# Minibinder variants against a bacterial HxlR family regulator

The binder covered a largely helical surface on its target, a bacterial HxlR family transcriptional regulator. Aromatic and aliphatic side chains formed the middle of this surface, next to the start of the target chain, and charged residues lay around its edges.

Target sequence: MMVMAVLERPTRFNEIKRQLEGVTQRVLTQTLRKLERNGMIRRRVLETSPLGVEYSITPLGESFRDPFTRLYEWTVEHSDDVLSAQHEYDARRATG

Starting design, an 84-residue minibinder: MSPAKRRLLSKMGFAAILLGIKVIEALIKKGKADKKTIEKAFDAAIPILEKLSKEFEATDPTQDEIMEMVDNADISGVIEVIDN

In silico complex, binder last:
């Protein structure tokens, strides 16, 4: 789950929230605000009925996408992988 | 997988996002944006995430508490890498 991965194209707030399972509206708003303040994403108010908000990644944000994604993936994989790596190692030795 | 393990993994993913933003803020503040420095700064964040993982296991924090813990996290190791 990662906000920057979700923003492959301009995306409405509610669609971002739906794709990021378990995130509260307040937490998502605060995270998006931090990203906007740092120039990573751009917020645009849409003239729809009701009014909508759309987020898109900036060129600066694109340059940080890969390091950001690697950090996220490392954390997910390492938090779980100590046990998984041991099982895979043991399984490989048992079969060949 | 246990529900507790699933919550930990989700919370660590969220923490990684928040810590990454903090690293980006430090890089911008120091005027450093070359690819090598960015990679080193993010690599230096990994031990910080590992420490947070132990704290999350002990306290099972809410999303709001995670934001506070990351805000207060000591990133001096990241700053040192940026300054070199």
């Amino acid at each position: 789950m990662m906000v920057m991965a979700v923003l492959e194209r301009p995306t409405r707030f509610n669609e971002i929230k739906r794709q990021l399972e378990g995130v509260t509206q307040r937490v998502l708003t605060q995270t998006l605000r931090k990203l906007e303040r740092n120039g990573m994403i751009r917020r645009r108010v849409l003239e729809t009925s009701p009014l909508g908000v759309e987020y898109s990644i900036t060129p600066l944000g694109e340059s940080f996408r890969d390091p950001f994604t690697r950090l996220y993936e490392w954390t997910v994989e390492h938090s779980d992988d100590v046990l998984s790596a041991q099982h895979e190692y043991d399984a490989r030795r048992a079969t060949g | 997988m246990s529900p507790a393990k699933r919550r930990l993994l989700s919370k660590m993913g969220f923490a990684a996002i928040l810590l990454g933003i903090k690293v980006i803020e430090a890089l911008i503040k120091k005027g450093k944006a070359d690819k090598k420095t960015i990679e080193k700064a993010f690599d230096a964040a990994i031990p910080i995430l590992e420490k947070l993982s132990k704290e999350f296991e002990a306290t099972d924090p809410t999303q709001d508490e995670i934001m506070e813990m990351v805000d207060n996290a000591d990133i001096s190791g990241v700053i040192e890498v940026i300054d070199n």

The binder's first two helices lay against a hydrophobic strip that included target Phe64, Pro67, Phe68, Leu71 and Trp74. Its third helix reached the region from target Gly22 to Lys34. All structures and outcomes here were computed, by predicting each complex and scoring its interface, and none was measured. Each design was made from the best one so far, the incumbent, and compared with it. Changes were always to the binder.

## 1. Position 42

The first design put tryptophan in place of Phe42, a helix 2 residue that rested against target Phe64, Pro67, Phe68 and Leu71. It ranked worse than the starting design, which remained the incumbent. No reliable pose emerged, but the larger indole ring may have been hard to fit among these residues.

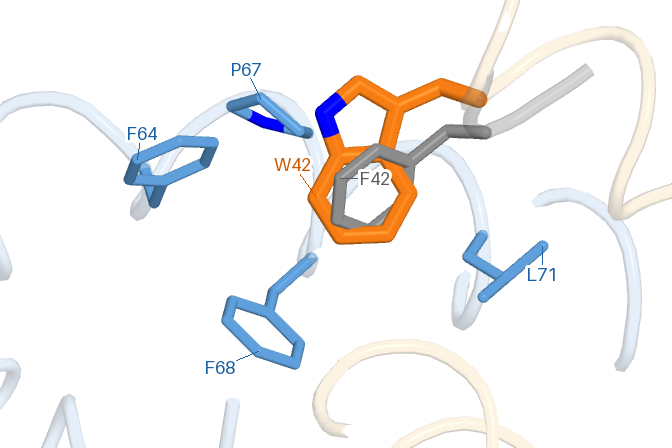
Tryptophan (orange) in place of binder Phe42 (gray), with target Phe64, Pro67, Phe68 and Leu71 in blue. Here and below, any dashes link polar atoms that lie close in one sampled model; the description keeps to bonds found in a majority of the models.

## 2. Positions 13, 38 and 42

This design had phenylalanine in place of Gly13, glutamine in place of Ile38 and valine in place of Phe42. Gly13, on helix 1, had grazed target Tyr72 and Thr75, while Ile38 and Phe42 shared the patch around target Phe64 and Pro67. The combination was predicted to be neutral and was not kept.

Phe13 leaned on target Tyr72 and Thr75, and Gln38 retained the old packing while hydrogen bonding to the backbone of target Ser63. Val42 met target Pro67, Arg70 and Leu71 but no longer packed with either phenylalanine. Binder Lys5 also lost its salt bridge to target Asp80, so gains and losses may have cancelled.

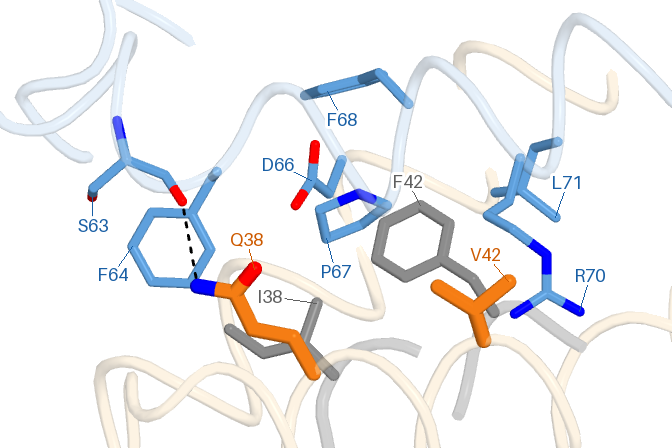
Valine in place of Phe42 and glutamine in place of Ile38, near target Ser63, Phe64, Pro67, Phe68, Arg70 and Leu71.

## 3. Positions 20, 24 and 39

Alanine went in place of Gly20, glutamine in place of Ile24 and methionine in place of Glu39. On helix 1, Gly20 had skimmed target Phe68 and Leu71, and Ile24 had contacted target Met40, Phe64 and Phe68. Glu39, on helix 2, had paired with target Arg70. Predicted affinity fell, and the incumbent stayed. The pose was uncertain; crowding at position 20 or a polar amide in a greasy patch could each have contributed.

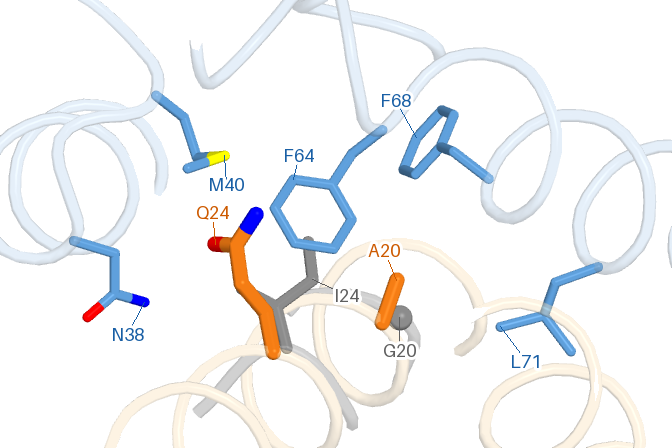
Glutamine in place of Ile24 and alanine in place of Gly20, with target Asn38, Met40, Phe64, Phe68 and Leu71.

## 4. Positions 25, 49 and 64

Each helix received a change: leucine in place of Glu25, asparagine in place of Leu49 and phenylalanine in place of Asp64. The old residues had, respectively, hydrogen bonded to target Asn38, covered target Leu71 and Thr75, and formed a salt bridge with target Arg26. The set was predicted to be deleterious and was dropped. No dependable model resulted, though every change removed the chemistry behind an existing contact.

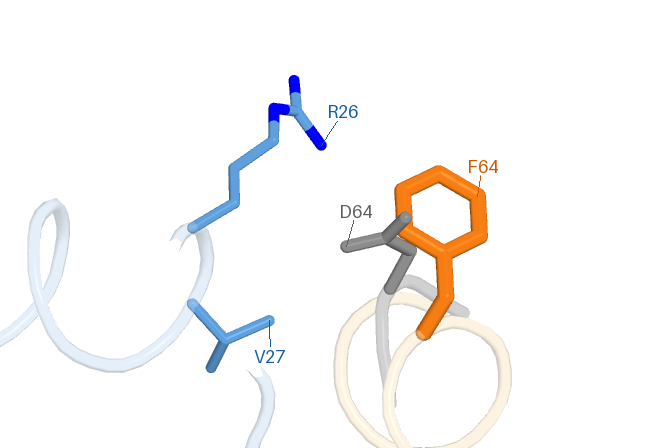
Phenylalanine in place of Asp64, beside target Arg26 and Val27.

## 5. Position 16

Histidine was tried in place of Ala16, whose methyl group sat against target Leu71 from the middle of helix 1. The design ranked worse and was set aside. The binder could not be placed with confidence, perhaps because the helices approached too closely here to admit a polar ring.

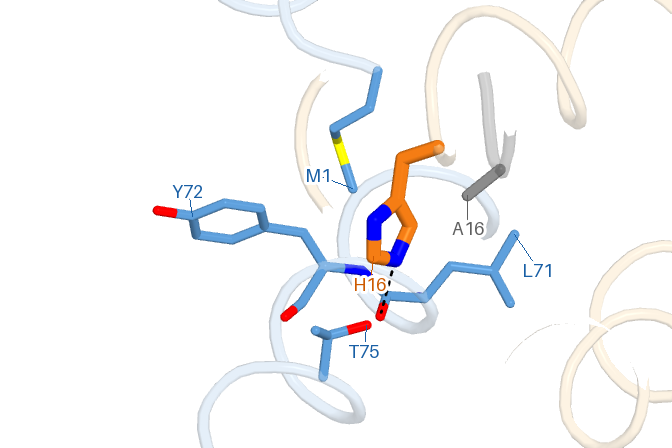
Histidine in place of Ala16, with target Met1, Leu71, Tyr72 and Thr75.

## 6. Position 25

Late in helix 1, tryptophan went in place of Glu25, the hydrogen bond partner of target Asn38. This was predicted to destabilize the complex, and the incumbent held. Without a trustworthy pose, it could only be inferred that a bulky aromatic group suited this polar edge less than a carboxylate did.

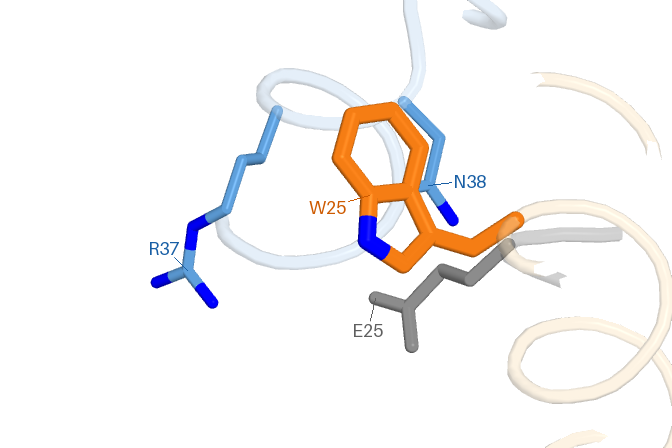
Tryptophan in place of Glu25, next to target Arg37 and Asn38.

## 7. Position 39

Aspartate in place of Glu39 shortened the side chain that formed a salt bridge with target Arg70. The ranking was about the same, so glutamate was retained. Asp39 only brushed target Pro67 and Arg70, which suggested that this peripheral salt bridge had contributed little.

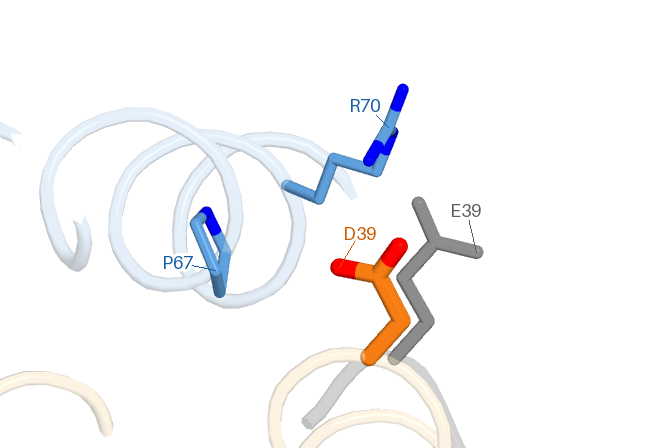
Aspartate in place of Glu39, with target Pro67 and Arg70.

## 8. Positions 14, 24 and 42

The changes were serine in place of Phe14, valine in place of Ile24 and histidine in place of Phe42. Phe14, on helix 1, had touched target Val27, and the other two had both pressed on target Phe64 and Phe68. The design ranked below the incumbent and was discarded. Its binding mode was unresolved. More polar side chains at positions 14 and 42 may have weakened hydrophobic packing, but no change was isolated.

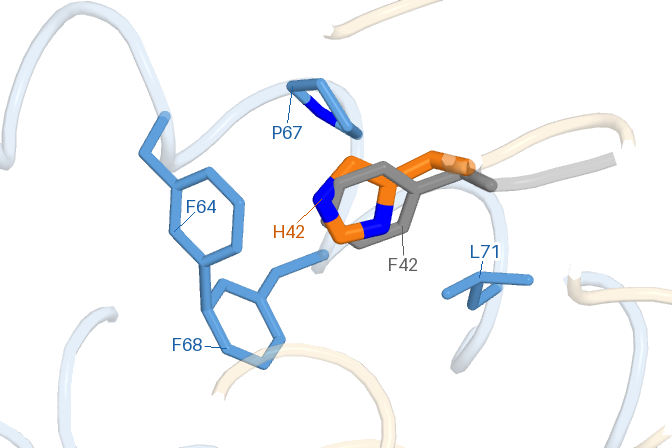
Histidine in place of Phe42, among target Phe64, Pro67, Phe68 and Leu71.

## 9. Positions 5, 14 and 16

Helix 1 took glutamine in place of Lys5, glutamate in place of Phe14 and tryptophan in place of Ala16. Their target partners had been Asp80, Val27 and Leu71, respectively. Together the changes were predicted to be deleterious, and none was kept. No convincing pose was found. A lost charge pair, a carboxylate facing valine and a large ring in alanine's space were all plausible causes.

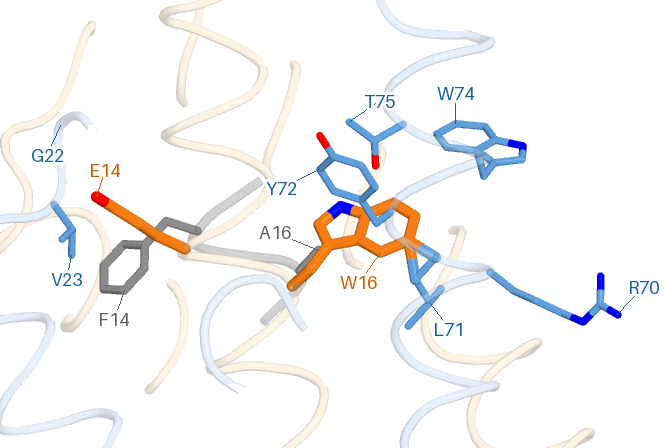
Tryptophan in place of Ala16 and glutamate in place of Phe14, with target residues including Gly22, Val23, Leu71, Trp74 and Thr75.

## 10. Position 20

Leucine was put in place of Gly20, which lay just within reach of target Phe68 and Leu71. Predicted affinity dropped, leaving the incumbent unchanged. The complex was not reliably modelled, but glycine's lack of a side chain probably let helix 1 lie closer to the target than leucine would allow.

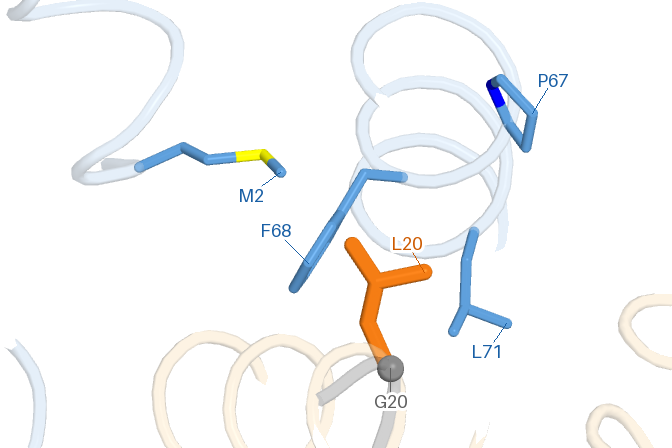
Leucine in place of Gly20, laid onto the earlier design's pose, with target Met2, Pro67, Phe68 and Leu71.

## 11. Positions 13, 17 and 20

This design combined phenylalanine in place of Gly13, phenylalanine in place of Ile17 and threonine in place of Gly20. The glycines had lightly touched the target helix bearing Phe68 and Thr75, and Ile17 had contacted target Met1, Met2 and Phe68. It ranked worse and was not carried forward. The pose was again uncertain. Since Phe13 had been accommodated in design 2, added bulk at position 17 or 20 seemed the likelier cause.

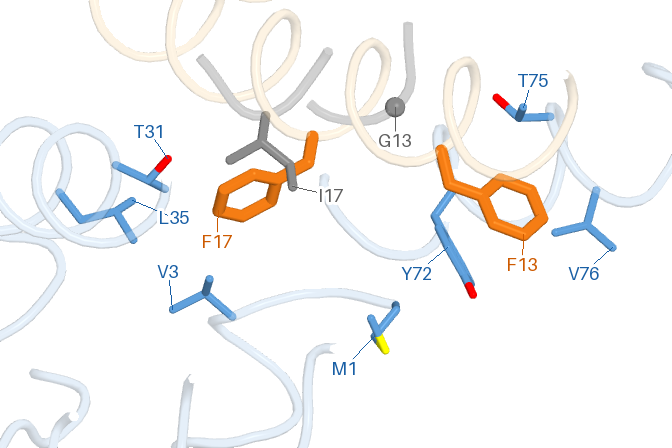
Phenylalanine in place of both Ile17 and Gly13, near target Met1, Val3, Thr31, Leu35, Tyr72 and Thr75.

## 12. Position 17

Glutamate went in place of Ile17, the helix 1 residue lying against target Met1, Met2 and Phe68. Predicted affinity rose sharply, and this design became the incumbent.

Glu17 hydrogen bonded to the backbone of target Val3 and Met4 while fitting against target Met2, Val3, Thr31 and Phe68. Target Val3 and Met4 begin a helix, where backbone NH groups lack their usual partners and the helix dipole favors a negative charge. The carboxylate probably capped this helix end, which would explain how a charged residue suited such hydrophobic surroundings.

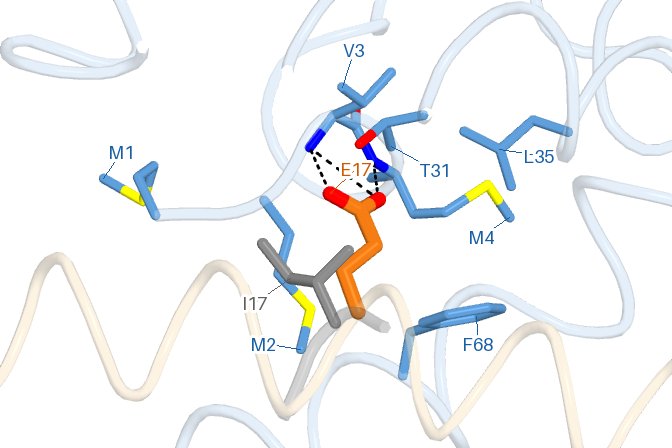
Glutamate in place of Ile17, with target Met2, Val3, Met4, Thr31 and Phe68.

## 13. Positions 54 and 57

Near the end of helix 2, tyrosine went in place of Lys54 and alanine in place of Glu57. Lys54 had made no consistent target contact, and Glu57 had only grazed target Val82. The pair was predicted to stabilize the complex, and both joined Glu17 in the incumbent.

Tyr54 lay on target Val82 and Ala85, and Ala57 on target Ala85 and Gln86. Binder Leu8 also gained contact with target Leu83. Exchanging long charged side chains for less polar ones likely extended the packed surface, although their separate contributions were unknown.

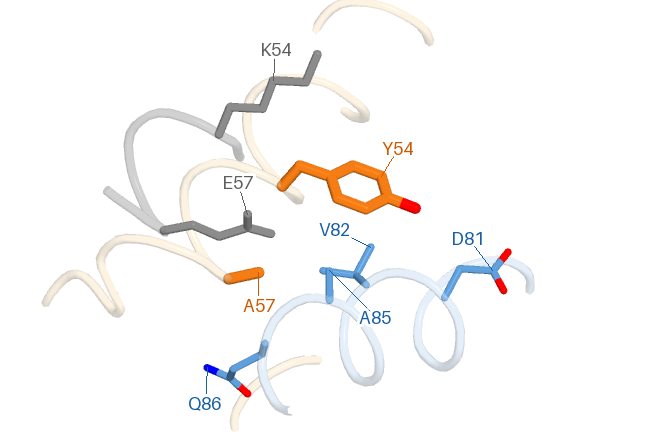
Alanine in place of Glu57 and tyrosine in place of Lys54, with target Asp81, Val82, Ala85 and Gln86.

## 14. Position 17

Valine was tried in place of Glu17, which bonded to the backbone of target Val3 and Met4 and touched target Met2 and Phe68. The design ranked far worse, and glutamate stayed. Val17 kept only the contact with target Met2. Short and nonpolar, it presumably left the target's helix end without a partner.

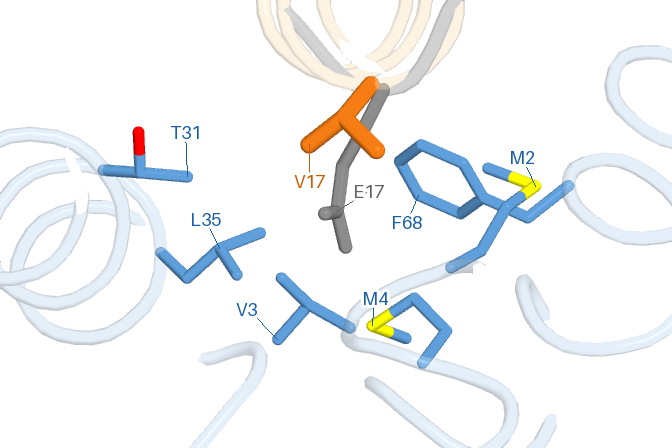
Valine in place of Glu17, near target Met2, Val3, Met4 and Phe68.

## 15. Positions 12, 13 and 27

Helix 1 received asparagine in place of Met12, tyrosine in place of Gly13 and isoleucine in place of Leu27. Met12 had stretched across target Thr75, Ser79 and Val82, Gly13 had skimmed target Met2, Tyr72 and Thr75, and Leu27 had rested on target Phe64. The set was predicted to be strongly deleterious and was rejected.

Tyr13 reached target Met1, Tyr72, Thr75 and Val76, but Asn12 held only target Thr75, and Ile27 scarcely met target Phe64. Binder Ile21 also lost target Phe68. The tyrosine's added contacts apparently failed to offset the packing lost along the helix.

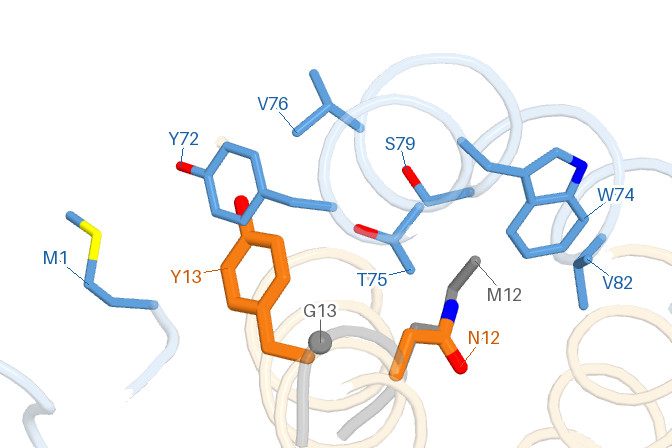
Tyrosine in place of Gly13 and asparagine in place of Met12, with target Met1, Tyr72, Thr75, Val76, Ser79 and Val82.

## 16. Positions 17, 54 and 58

This design had isoleucine in place of Glu17, glutamate in place of Tyr54 and tryptophan in place of Ala58. Glu17 had bonded to the target's first helix, Tyr54 had covered target Val82 and Ala85, and Ala58, on helix 2, had brushed target Tyr89. Predicted affinity fell steeply, so the incumbent remained.

Trp58 settled against target Tyr89, but Ile17 made only glancing contacts and Glu54 had no steady partner. Losing the backbone hydrogen bonds and the tyrosine's packing probably outweighed anything the tryptophan added.

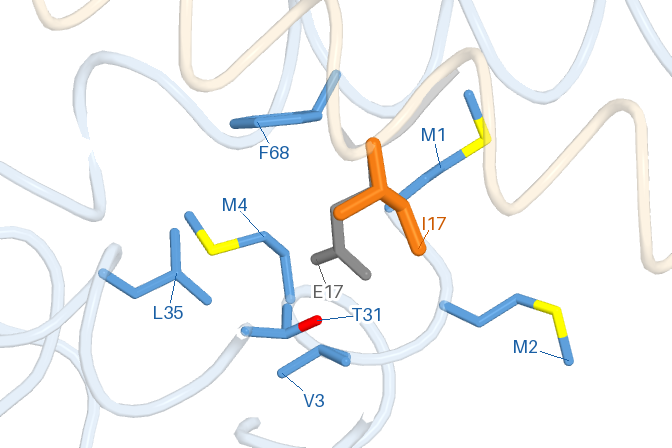
Isoleucine in place of Glu17, with target Met1, Met2, Val3, Met4, Thr31 and Phe68.

## 17. Position 17

Isoleucine in place of Glu17, the partner of the target Val3 and Met4 backbone, was next made alone. It was predicted to destabilize the complex greatly and was not kept. Ile17 contacted target Met1 and Phe68 but could not supply the hydrogen bonds, and binder Gln63 lost its own to target Gly22 and Thr24. Together with the valine result, this suggested that hydrophobic contact could not substitute for the carboxylate.

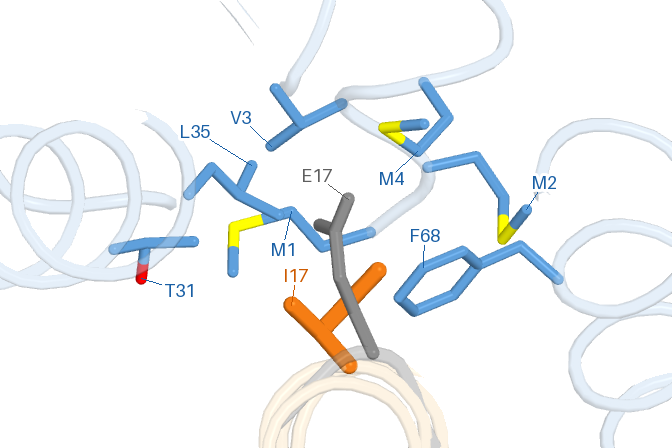
Isoleucine in place of Glu17, beside target Met1, Val3, Met4 and Phe68.

## 18. Position 10

Leucine went in place of Ser10, a helix 1 residue in faint contact with target Glu21. The change was predicted to be neutral, and serine was retained. Leu10 met target Gly22, and binder Leu18 gained target Lys34. These contacts may have buried too little surface to matter.

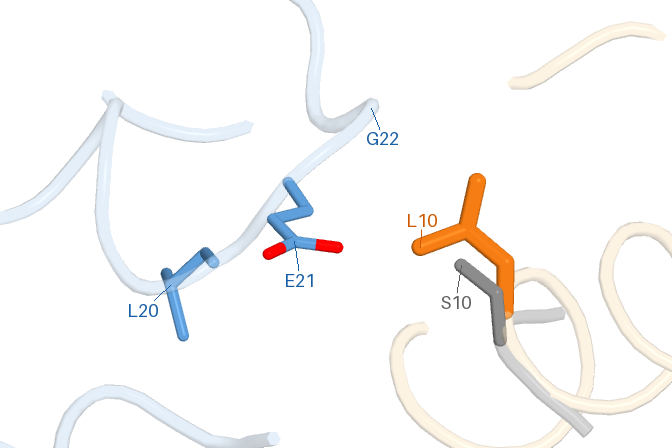
Leucine in place of Ser10, with target Leu20, Glu21 and Gly22.

## 19. Positions 14, 24 and 56

The changes were leucine in place of Phe14, alanine in place of Ile24 and isoleucine in place of Phe56. Phe14 had touched target Val27, Ile24 had sat against target Met40, Phe64 and Phe68, and Phe56, on helix 2, had grazed target Gln86. The combination was predicted to be beneficial and became the incumbent.

Leu14 kept target Val27, Ala24 kept target Met40 and Phe64, and Ile56 had no lasting contact. Binder Ile28 moved from target Asn38 to target Leu60 and Phe64, binder Leu18 gained target Lys34, and binder Glu25 lost its hydrogen bond to target Asn38. A smaller residue at position 24 may have let helix 1 settle onto the hydrophobic patch, but no single change could be credited.

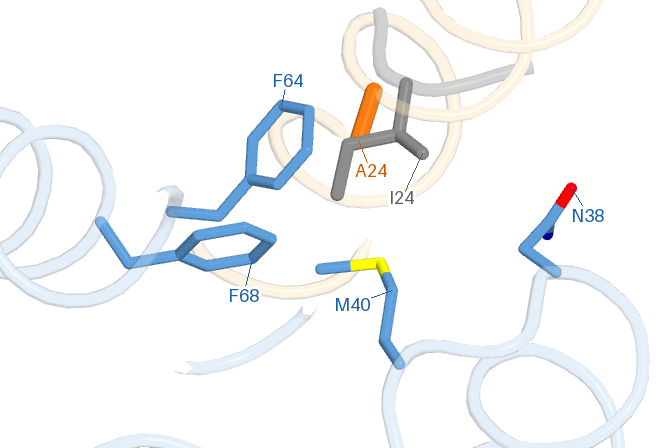
Alanine in place of Ile24, with target Asn38, Met40, Phe64 and Phe68.

## The final design

Design 19 was the best overall and ranked far better than the start. It differed from that sequence by carrying Leu14, Glu17, Ala24, Tyr54, Ile56 and Ala57.

Final sequence: MSPAKRRLLSKMGLAAELLGIKVAEALIKKGKADKKTIEKAFDAAIPILEKLSYEIAATDPTQDEIMEMVDNADISGVIEVIDN

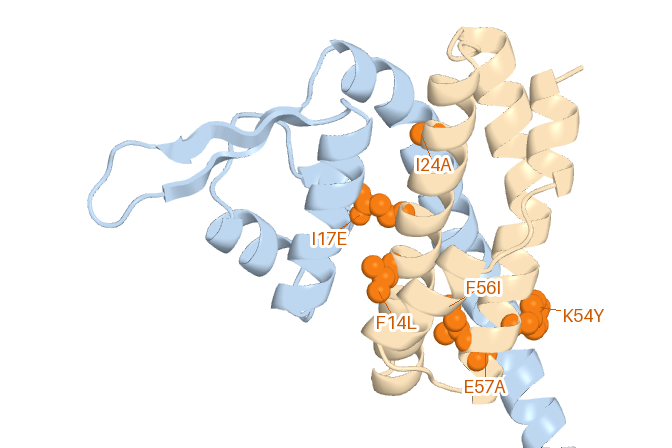
The whole final complex, with the target pale blue, the binder pale orange and side chains that differ from the start as orange spheres.

## What this target wants from a binder

The predictions most clearly favored glutamate at binder position 17, hydrogen bonded to the backbone of target Val3 and Met4. Around it, they favored a hydrophobic face: binder Ile21, Leu27, Ile28, Ile38 and Phe42 over the patch containing target Phe64 and Phe68, and binder Met12, Ile46 and Leu49 around target Trp74 and Thr75. Tyrosine at 54 with alanine at 57 extended that face toward target Ala85, while leucine at 14 and alanine at 24 sufficed in combination. At the edges, binder Lys5, Asp64 and Asp71 paired with target Asp80, Arg26 and Lys34, though none was tested alone.

The predictions argued against isoleucine or valine at position 17, bulky side chains at 16 and 20, and tryptophan at 25 or 42. Less certainly, since the changes came in groups, they also disfavored polar residues at 12, 14, 24, 42 and 49. Overall they favored small residues where the helices passed closely, nonpolar ones along the target's hydrophobic strip, and a carboxylate at the start of its first helix.